Client: A tryptophan on one helix stands out in this site on the SDR family NAD(P)-dependent oxidoreductase from Parabacteroides distasonis. I have a 70-residue minibinder for it.

The target sequence is: GKILSNFLLLRYLKKIFYNSVAELRLKKKLLQKGGSIVFLSSIDGPVTAHIGNSMYSATKGALSAMMQNMSIELASKGIRVNAVLPGMTETPLIHNDDITQEQLNKDMELYPLKRYADPREIAWAIIYLLSDASTFTIGASLVVDGGFTIL

The starting binder is: MSEEEILEILELVVELISIIVAFPDGTVALVLEKTEDGKRKIHPLVAPVPKEKEKEVEEKIKEVEEKLKR

Modelled complex:
Amino acid sequence: GKILSNFLLLRYLKKIFYNSVAELRLKKKLLQKGGSIVFLSSIDGPVTAHIGNSMYSATKGALSAMMQNMSIELASKGIRVNAVLPGMTETPLIHNDDITQEQLNKDMELYPLKRYADPREIAWAIIYLLSDASTFTIGASLVVDGGFTIL
Amino acid sequence: MSEEEILEILELVVELISIIVAFPDGTVALVLEKTEDGKRKIHPLVAPVPKEKEKEVEEKIKEVEEKLKR
């Protein structure tokens, strides 16, 4: 009921705070020899907005802000920190009770590429940022959205 | 990395993305660590998940970790 909804709201607000805890855990794992961290963010929040997504957007915005600060703080240790910001991606879980296939098809038409991303397309962006192909890249927010946000 | 390792990582990242994108509740990162013996380890980091999904996510993380040790 409403009491559970209030607890869920409090948990989402705590996640913004607990991103600092995740940062501490990552620092401990990477203190020895360097490495690369890639956060999975979203275009929703840092770049664009959708009605009804305010808590999701706040979480992803906080994650991107944390990424930027970590990238500067960890650079001297040889640790790169970046984020990938996907647009809508075709996964089994985007099909929910509130959205019909017709609505999904209409949403796809808003994309210049007229489709959602394949998860492999997002994964290649992550691999690029993890690998030595991107050693001069830190603090980057790599948008992978089929052109949606530049319309 | 070898081409085979890259493709294995790609499949595991796809599975993680498919699970994690449905949970808009937290931080998700992939961490590449350079170890002392010159090898690379990839650590998936999954933020807290709904109770009913905890086992599924834990199993996928173990699969990623096991494949990366080969």
């Amino acid at each position: 009921g409403k009491i559970l909804s209030n607890f869920l709201l409090l948990r989402y607000l705590k996640k913004i705070f607990y991103n600092s805890v995740a940062e501490l855990r990552l620092k401990k794992k990477l203190l020895q020899k360097g490495g690369s961290i890639v956060f999975l963010s979203s275009i929703d929040g840092p770049v664009t907005a959708h009605i009804g997504n305010s808590m999701y957007s706040a979480t992803k915005g906080a994650l991107s802000a944390m990424m930027q600060n970590m990238s500067i703080e960890l650079a001297s240790k040889g640790i790169r920190v970046n984020a990938v910001l996907p647009g809508m991606t075709e996964t089994p879980l985007i099909h929910n009770d509130d959205i019909t296939q017709e609505q999904l098809n209409k949403d796809m038409e808003l994309y210049p590429l007229k489709r959602y991303a394949d998860p492999r397309e997002i994964a290649w962006a992550i691999i690029y940022l993890l690998s030595d192909a991107s050693t001069f890249t830190i603090g980057a927010s790599l948008v992978v959205d089929g052109g949606f946000t530049i319309l | 990395m070898s081409e085979e390792e890259i493709l294995e990582i790609l499949e595991l990242v796809v599975e993680l993305i498919s699970i994690i994108v449905a949970f808009p509740d937290g931080t998700v990162a992939l961490v590449l660590e350079k170890t002392e013996d010159g090898k690379r380890k990839i650590h998936p980091l999954v933020a807290p998940v709904p109770k009913e999904k905890e086992k599924e996510v834990e199993e996928k993380i173990k699969e990623v970790e096991e494949k990366l040790k080969r």

Consultant: That is target W124. The binder's first helix lies against it and nearby A123 and I127, while the binder's first strand pairs with target S36, V38 and L40. These structures are computed rather than measured, so every binding effect is a prediction.

Client: Call the best design so far the template. Any binding penalty from I9Y+L32W?

Consultant: Yes, a predicted penalty. Binder I9 only grazes target I127, while L32 pairs with the S36 backbone and rests against L130. The variant has no reliable placement. Aromatic rings may crowd this area, but either edit could be responsible.

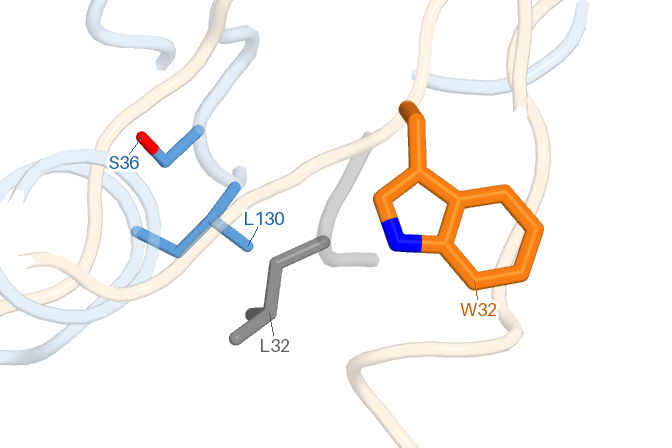
L32W near target S36 and L130, overlaid on the template's pose, with the old side chain gray, the new one orange and target residues blue. The close-ups each come from a single predicted structure, whose polar contacts are dashed; only those that persist from model to model count as bonds in the text.

Client: Does V13T+R40Y undermine what the template does well?

Consultant: Yes, predicted binding suffers, and the pose becomes uncertain. Threonine puts a hydroxyl where binder V13 meets nonpolar target A123, and tyrosine cannot keep binder R40's salt bridge to target D132. Their effects can't be separated.

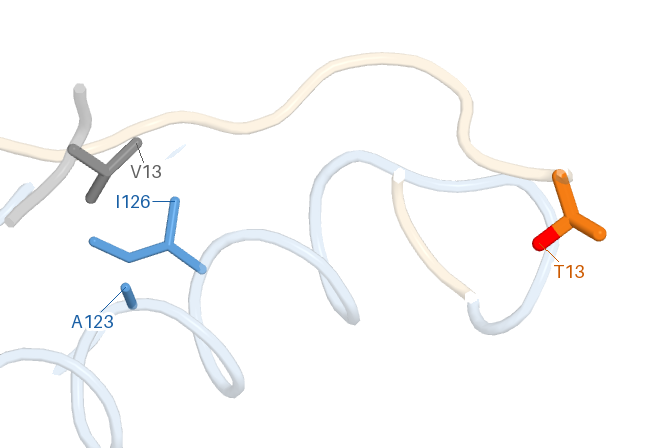
V13T overlaid on the template's pose, near target A123 and I126.

Client: How does K34P+E36P alter the way the binder recognises the target?

Consultant: Predicted recognition worsens, with no dependable pose. Binder K34 makes a backbone hydrogen bond with target G34 and a salt bridge with D132, while binder E36 touches target K33. Proline lacks both charge and a backbone NH, so it may disrupt the strand's end.

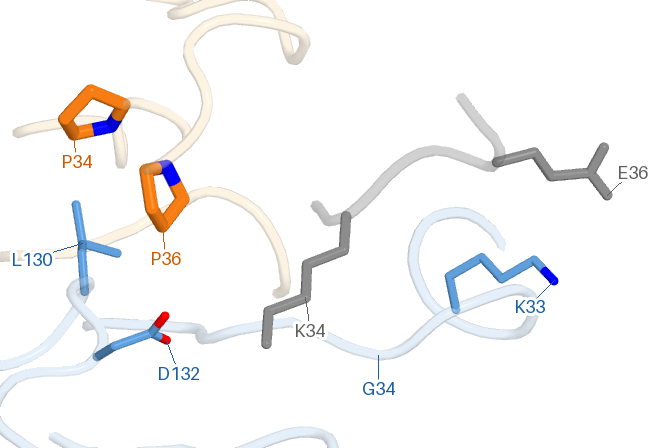
K34P+E36P overlaid on the template's pose, near target K33, G34, L130 and D132.

Client: So if I introduce L10A+A22V, does binding go down?

Consultant: Yes, it is predicted to drop, and the placement is unclear. Binder L10 nestles among target R120, A123, W124 and I127, where alanine would probably leave a gap. Valine also adds bulk where binder A22 meets target L93.

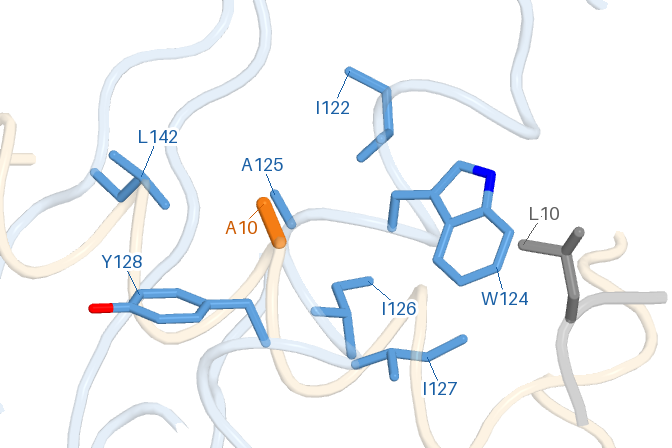
L10A overlaid on the template's pose, with target residues including W124, I126 and I127.

Client: Suppose E33A+P48N were introduced. What would happen to binding?

Consultant: It is expected to weaken. Binder E33 leans on target L30, and binder P48 brushes target K15. Shortening one and loosening the backbone at the other might matter, but without a trustworthy pose the cause stays open.

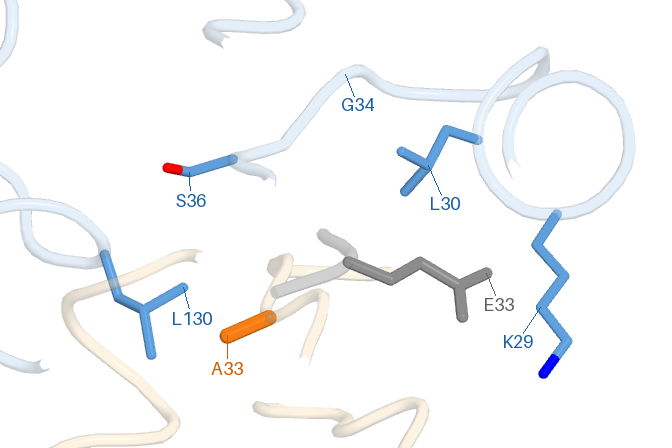
E33A overlaid on the template's pose, with target residues including K29 and L30.

Client: Any binding penalty from L10F+D25N+R40N?

Consultant: None; it's a predicted bonus, and this becomes the template. Binder F10 keeps leucine's partners, target R120, A123, W124 and I127, and its ring plausibly fills that hydrophobic patch better. Binder N25 settles against target Y12, which aspartate only skimmed. The salt bridge from binder position 40 disappears, so it seems dispensable here. No single edit can claim the gain.

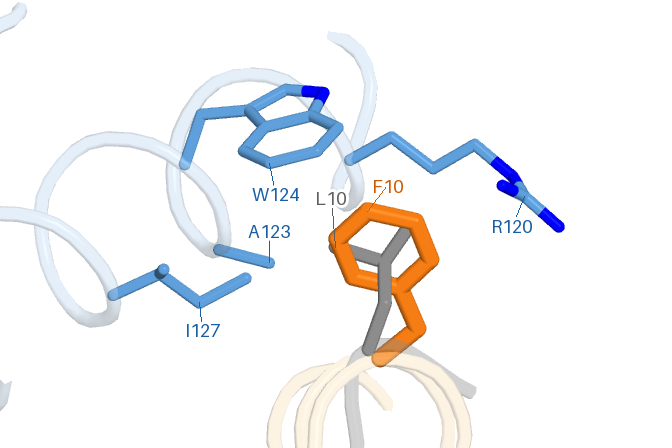
L10F among target R120, A123, W124 and I127.

Client: Does E36Q+H43R undermine the template?

Consultant: No, it keeps pace in the predictions, and the template stays. Binder Q36 gives up the contact with target K33. Binder H43 hardly reaches target K27, and arginine brings a like charge near it. Both positions seem peripheral.

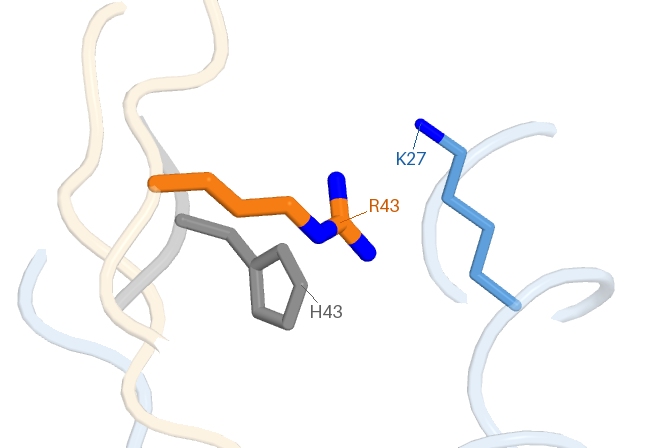
H43R beside target K27.

Client: How does L30A+E36Y alter recognition?

Consultant: Predicted recognition worsens sharply, and no clear pose emerges. Binder L30 pairs with the target V38 backbone and covers I126, which alanine is probably too short to do. Since the preceding variant tolerates losing E36's contact, I suspect L30A, though tyrosine's bulk could contribute.

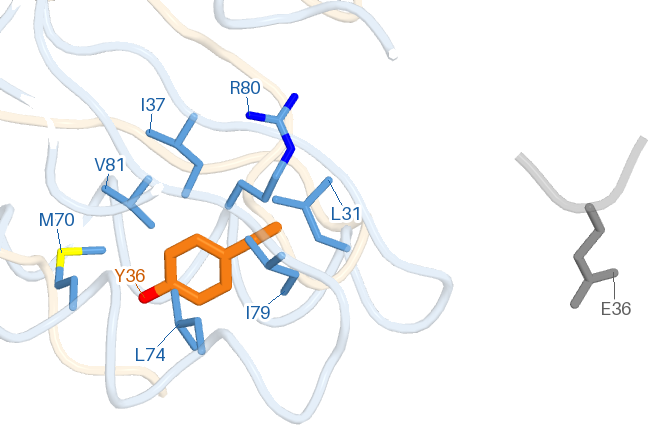
E36Y overlaid on the template's pose, with target residues including L31, I37 and I79.

Client: If I introduce I9L+P24A, does binding go down?

Consultant: Yes, predicted binding drops steeply. Binder I9 touches target I127 and L130, but leucine keeps only I127. Binder A24 loses proline's contact with target Y56. The pose shifts, and binder I17 leaves target T91. Altered branching and a looser loop could both unsettle the fit.

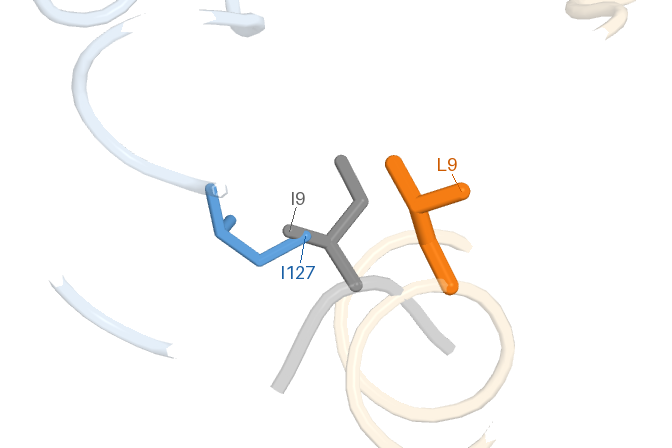
I9L near target I127, with the old binder overlaid on the new pose.

Client: Suppose I make V13M+L68Y. What happens?

Consultant: Binding is expected to weaken greatly, with no convincing placement. Binder V13 sits against target I122 and A123, perhaps too snugly for a long methionine. Binder L68, on the second helix, has no lasting target contact, so any effect there may be indirect.

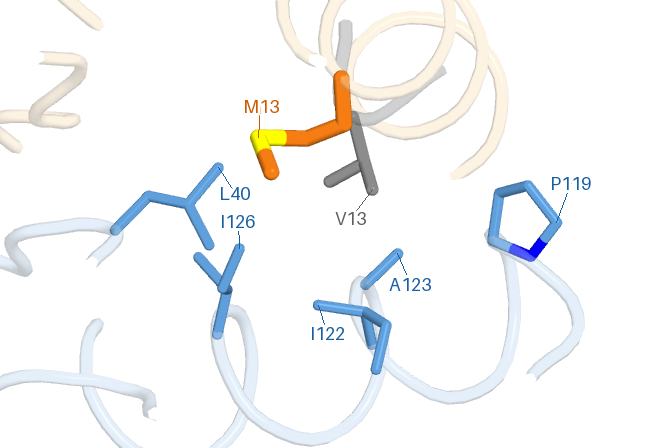
V13M overlaid on the template, with target residues including I122, A123 and I126.

Client: Any penalty from V14Y+L16M?

Consultant: None predicted, and no bonus either, so neither edit is kept. Binder Y14 retains valine's contact with target P119 and adds P92, while M16 meets target L40 more fully than leucine does. But binder V28 loses target L40, so the gains may be offset.

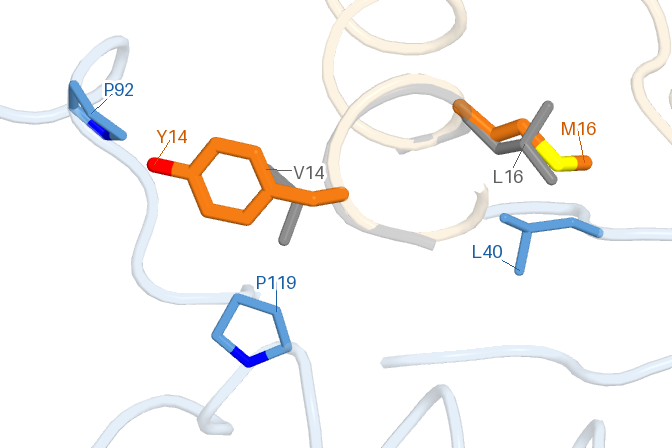
V14Y+L16M with target L40, P92 and P119.

Client: Does L30M+V64Y undermine the template?

Consultant: Yes, according to the predictions. Binder M30 keeps the backbone bond to target V38 and the contact with I126, and adds L130. Binder position 64 stays off the target. Elsewhere, contacts with target T91, L40 and Y56 are lost, which may outweigh methionine's extra reach.

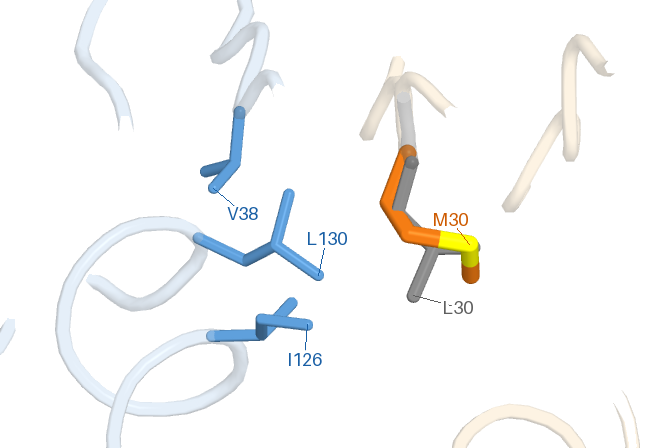
L30M with target V38, I126 and L130.

Client: How does I9L+L45M alter recognition?

Consultant: Modelled recognition worsens. Binder L9 holds both target I127 and L130 this time, while position 45, on the second strand, trades target E23 and L24 for F17. Again the pose shifts and binder I17 leaves target T91. I9L is common to both shifts, which implicates it without isolating it.

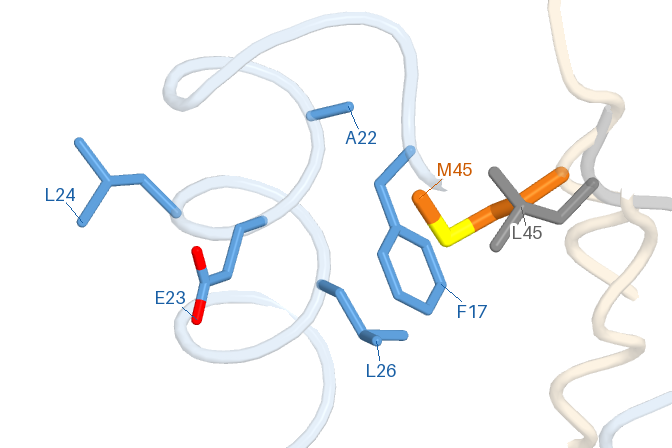
L45M with target residues including F17, E23 and L24.

Client: So with S18D+G26T, does binding go down?

Consultant: No, predicted binding goes up, and both edits join the template. Binder S18 only brushes target L93, whereas aspartate rests against T91 and L93 and hydrogen-bonds to T91. Binder T26 loses glycine's faint contact with target K60. A carboxylate anchoring the helix to this target loop is the likelier explanation, though T26 could help indirectly.

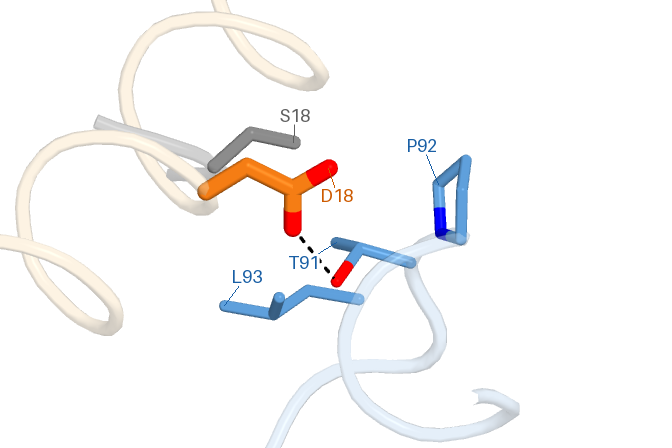
S18D beside target T91, P92 and L93.

Client: Suppose L30I+P48G were introduced. What then?

Consultant: Binding is expected to improve, and this becomes the template. In the preceding template, binder L30 holds only its backbone bond to target V38. Isoleucine keeps that and engages I126 and L130. Binder G48 drops proline's slight contact with target N19. Methionine reaches the same residues as isoleucine in a weaker variant, so the difference may lie in isoleucine's strand-friendly branching or in the accompanying edits.

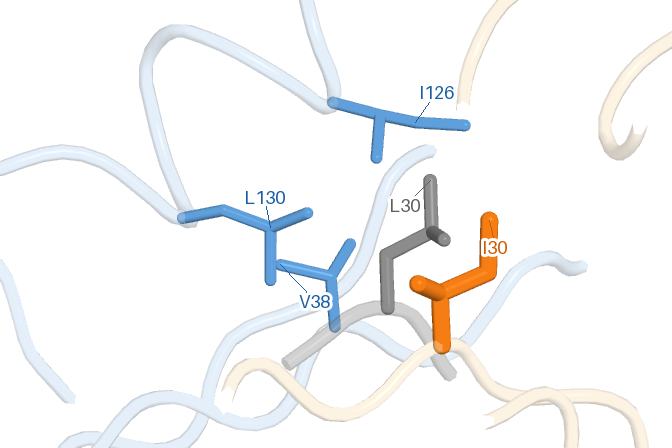
L30I with target V38, I126 and L130.

Client: Any penalty from I17V+T27E+L32T?

Consultant: Yes, a large predicted one. Shortening binder I17 loses target T89 and T91, keeping I122 and adding P119. Binder E27 abandons threonine's contact with target F39 and only skims T59, K60 and L63. Binder T32 keeps target L130 and adds a hydrogen bond to the S36 backbone. However, binder D18's bond to target T91 and K34's to G34 both vanish, suggesting that helix and strand loosen together.

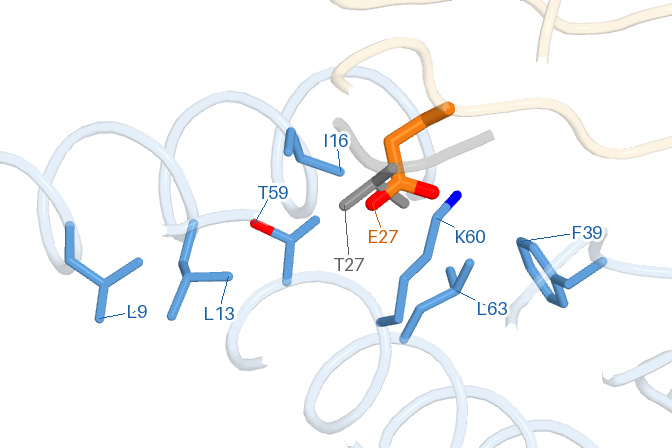
T27E with target residues including F39, T59, K60 and L63.

Client: Does I9L+F10W+V31F undermine the template?

Consultant: Yes, severely, in the predictions. Binder L9 loses target L130, and W10 loses I127 while keeping R120, A123 and W124. Binder F31 adds target L24 and G35 to valine's I37 contact, yet binder D18's bond to target T91 breaks. Tryptophan may be too large for its patch, though I9L also recurs in weaker variants.

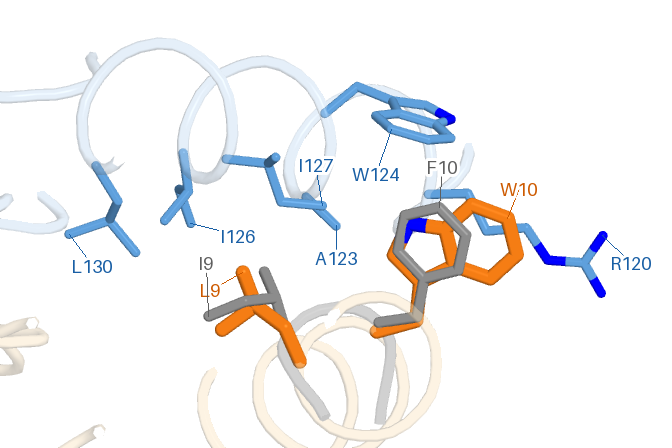
F10W+I9L with target residues including W124, I127 and L130.

Client: Which design comes out best overall?

Consultant: The one carrying L10F+S18D+D25N+G26T+L30I+R40N+P48G. It is predicted to bind far better than the start, with a confidently modelled interface.

Its sequence is: MSEEEILEIFELVVELIDIIVAFPNTTVAIVLEKTEDGKNKIHPLVAGVPKEKEKEVEEKIKEVEEKLKR

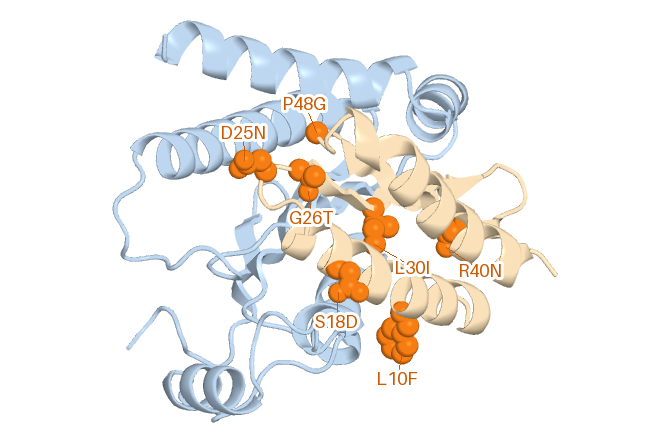
The whole final complex, with the target pale blue, the binder pale orange and side chains that differ from the start as orange spheres.

Client: What does this target want from a binder?

Consultant: The predictions favor a closely fitted hydrophobic helix beside a paired strand. On the binder's helix, that means phenylalanine at 10 against target W124 and its neighbours, isoleucine at 9 against I127 and L130, compact valine at 13 against I122 and A123, and isoleucine at 17 reaching T89 and T91. Aspartate at 18 supplies hydrogen bonds to target T91 and the L93 backbone.

On the binder's strand, they favor backbone pairing from 28, 30, 32 and 34 to target L40, V38, S36 and G34. The preferred side chains are threonine at 27 against target F39, isoleucine at 30 over I126 and L130, leucine at 32 against L130, and lysine at 34 for the salt bridge with D132.

They count against alanine at binder 10 or 30, tryptophan at 10 or 32, leucine or tyrosine at 9, polar or long side chains at 13, glutamate at 27 and proline at the strand's end. Because the edits come in groups, each preference is an inference. Extra contacts alone earn little: the predictions favor those that leave both helix and strand seated.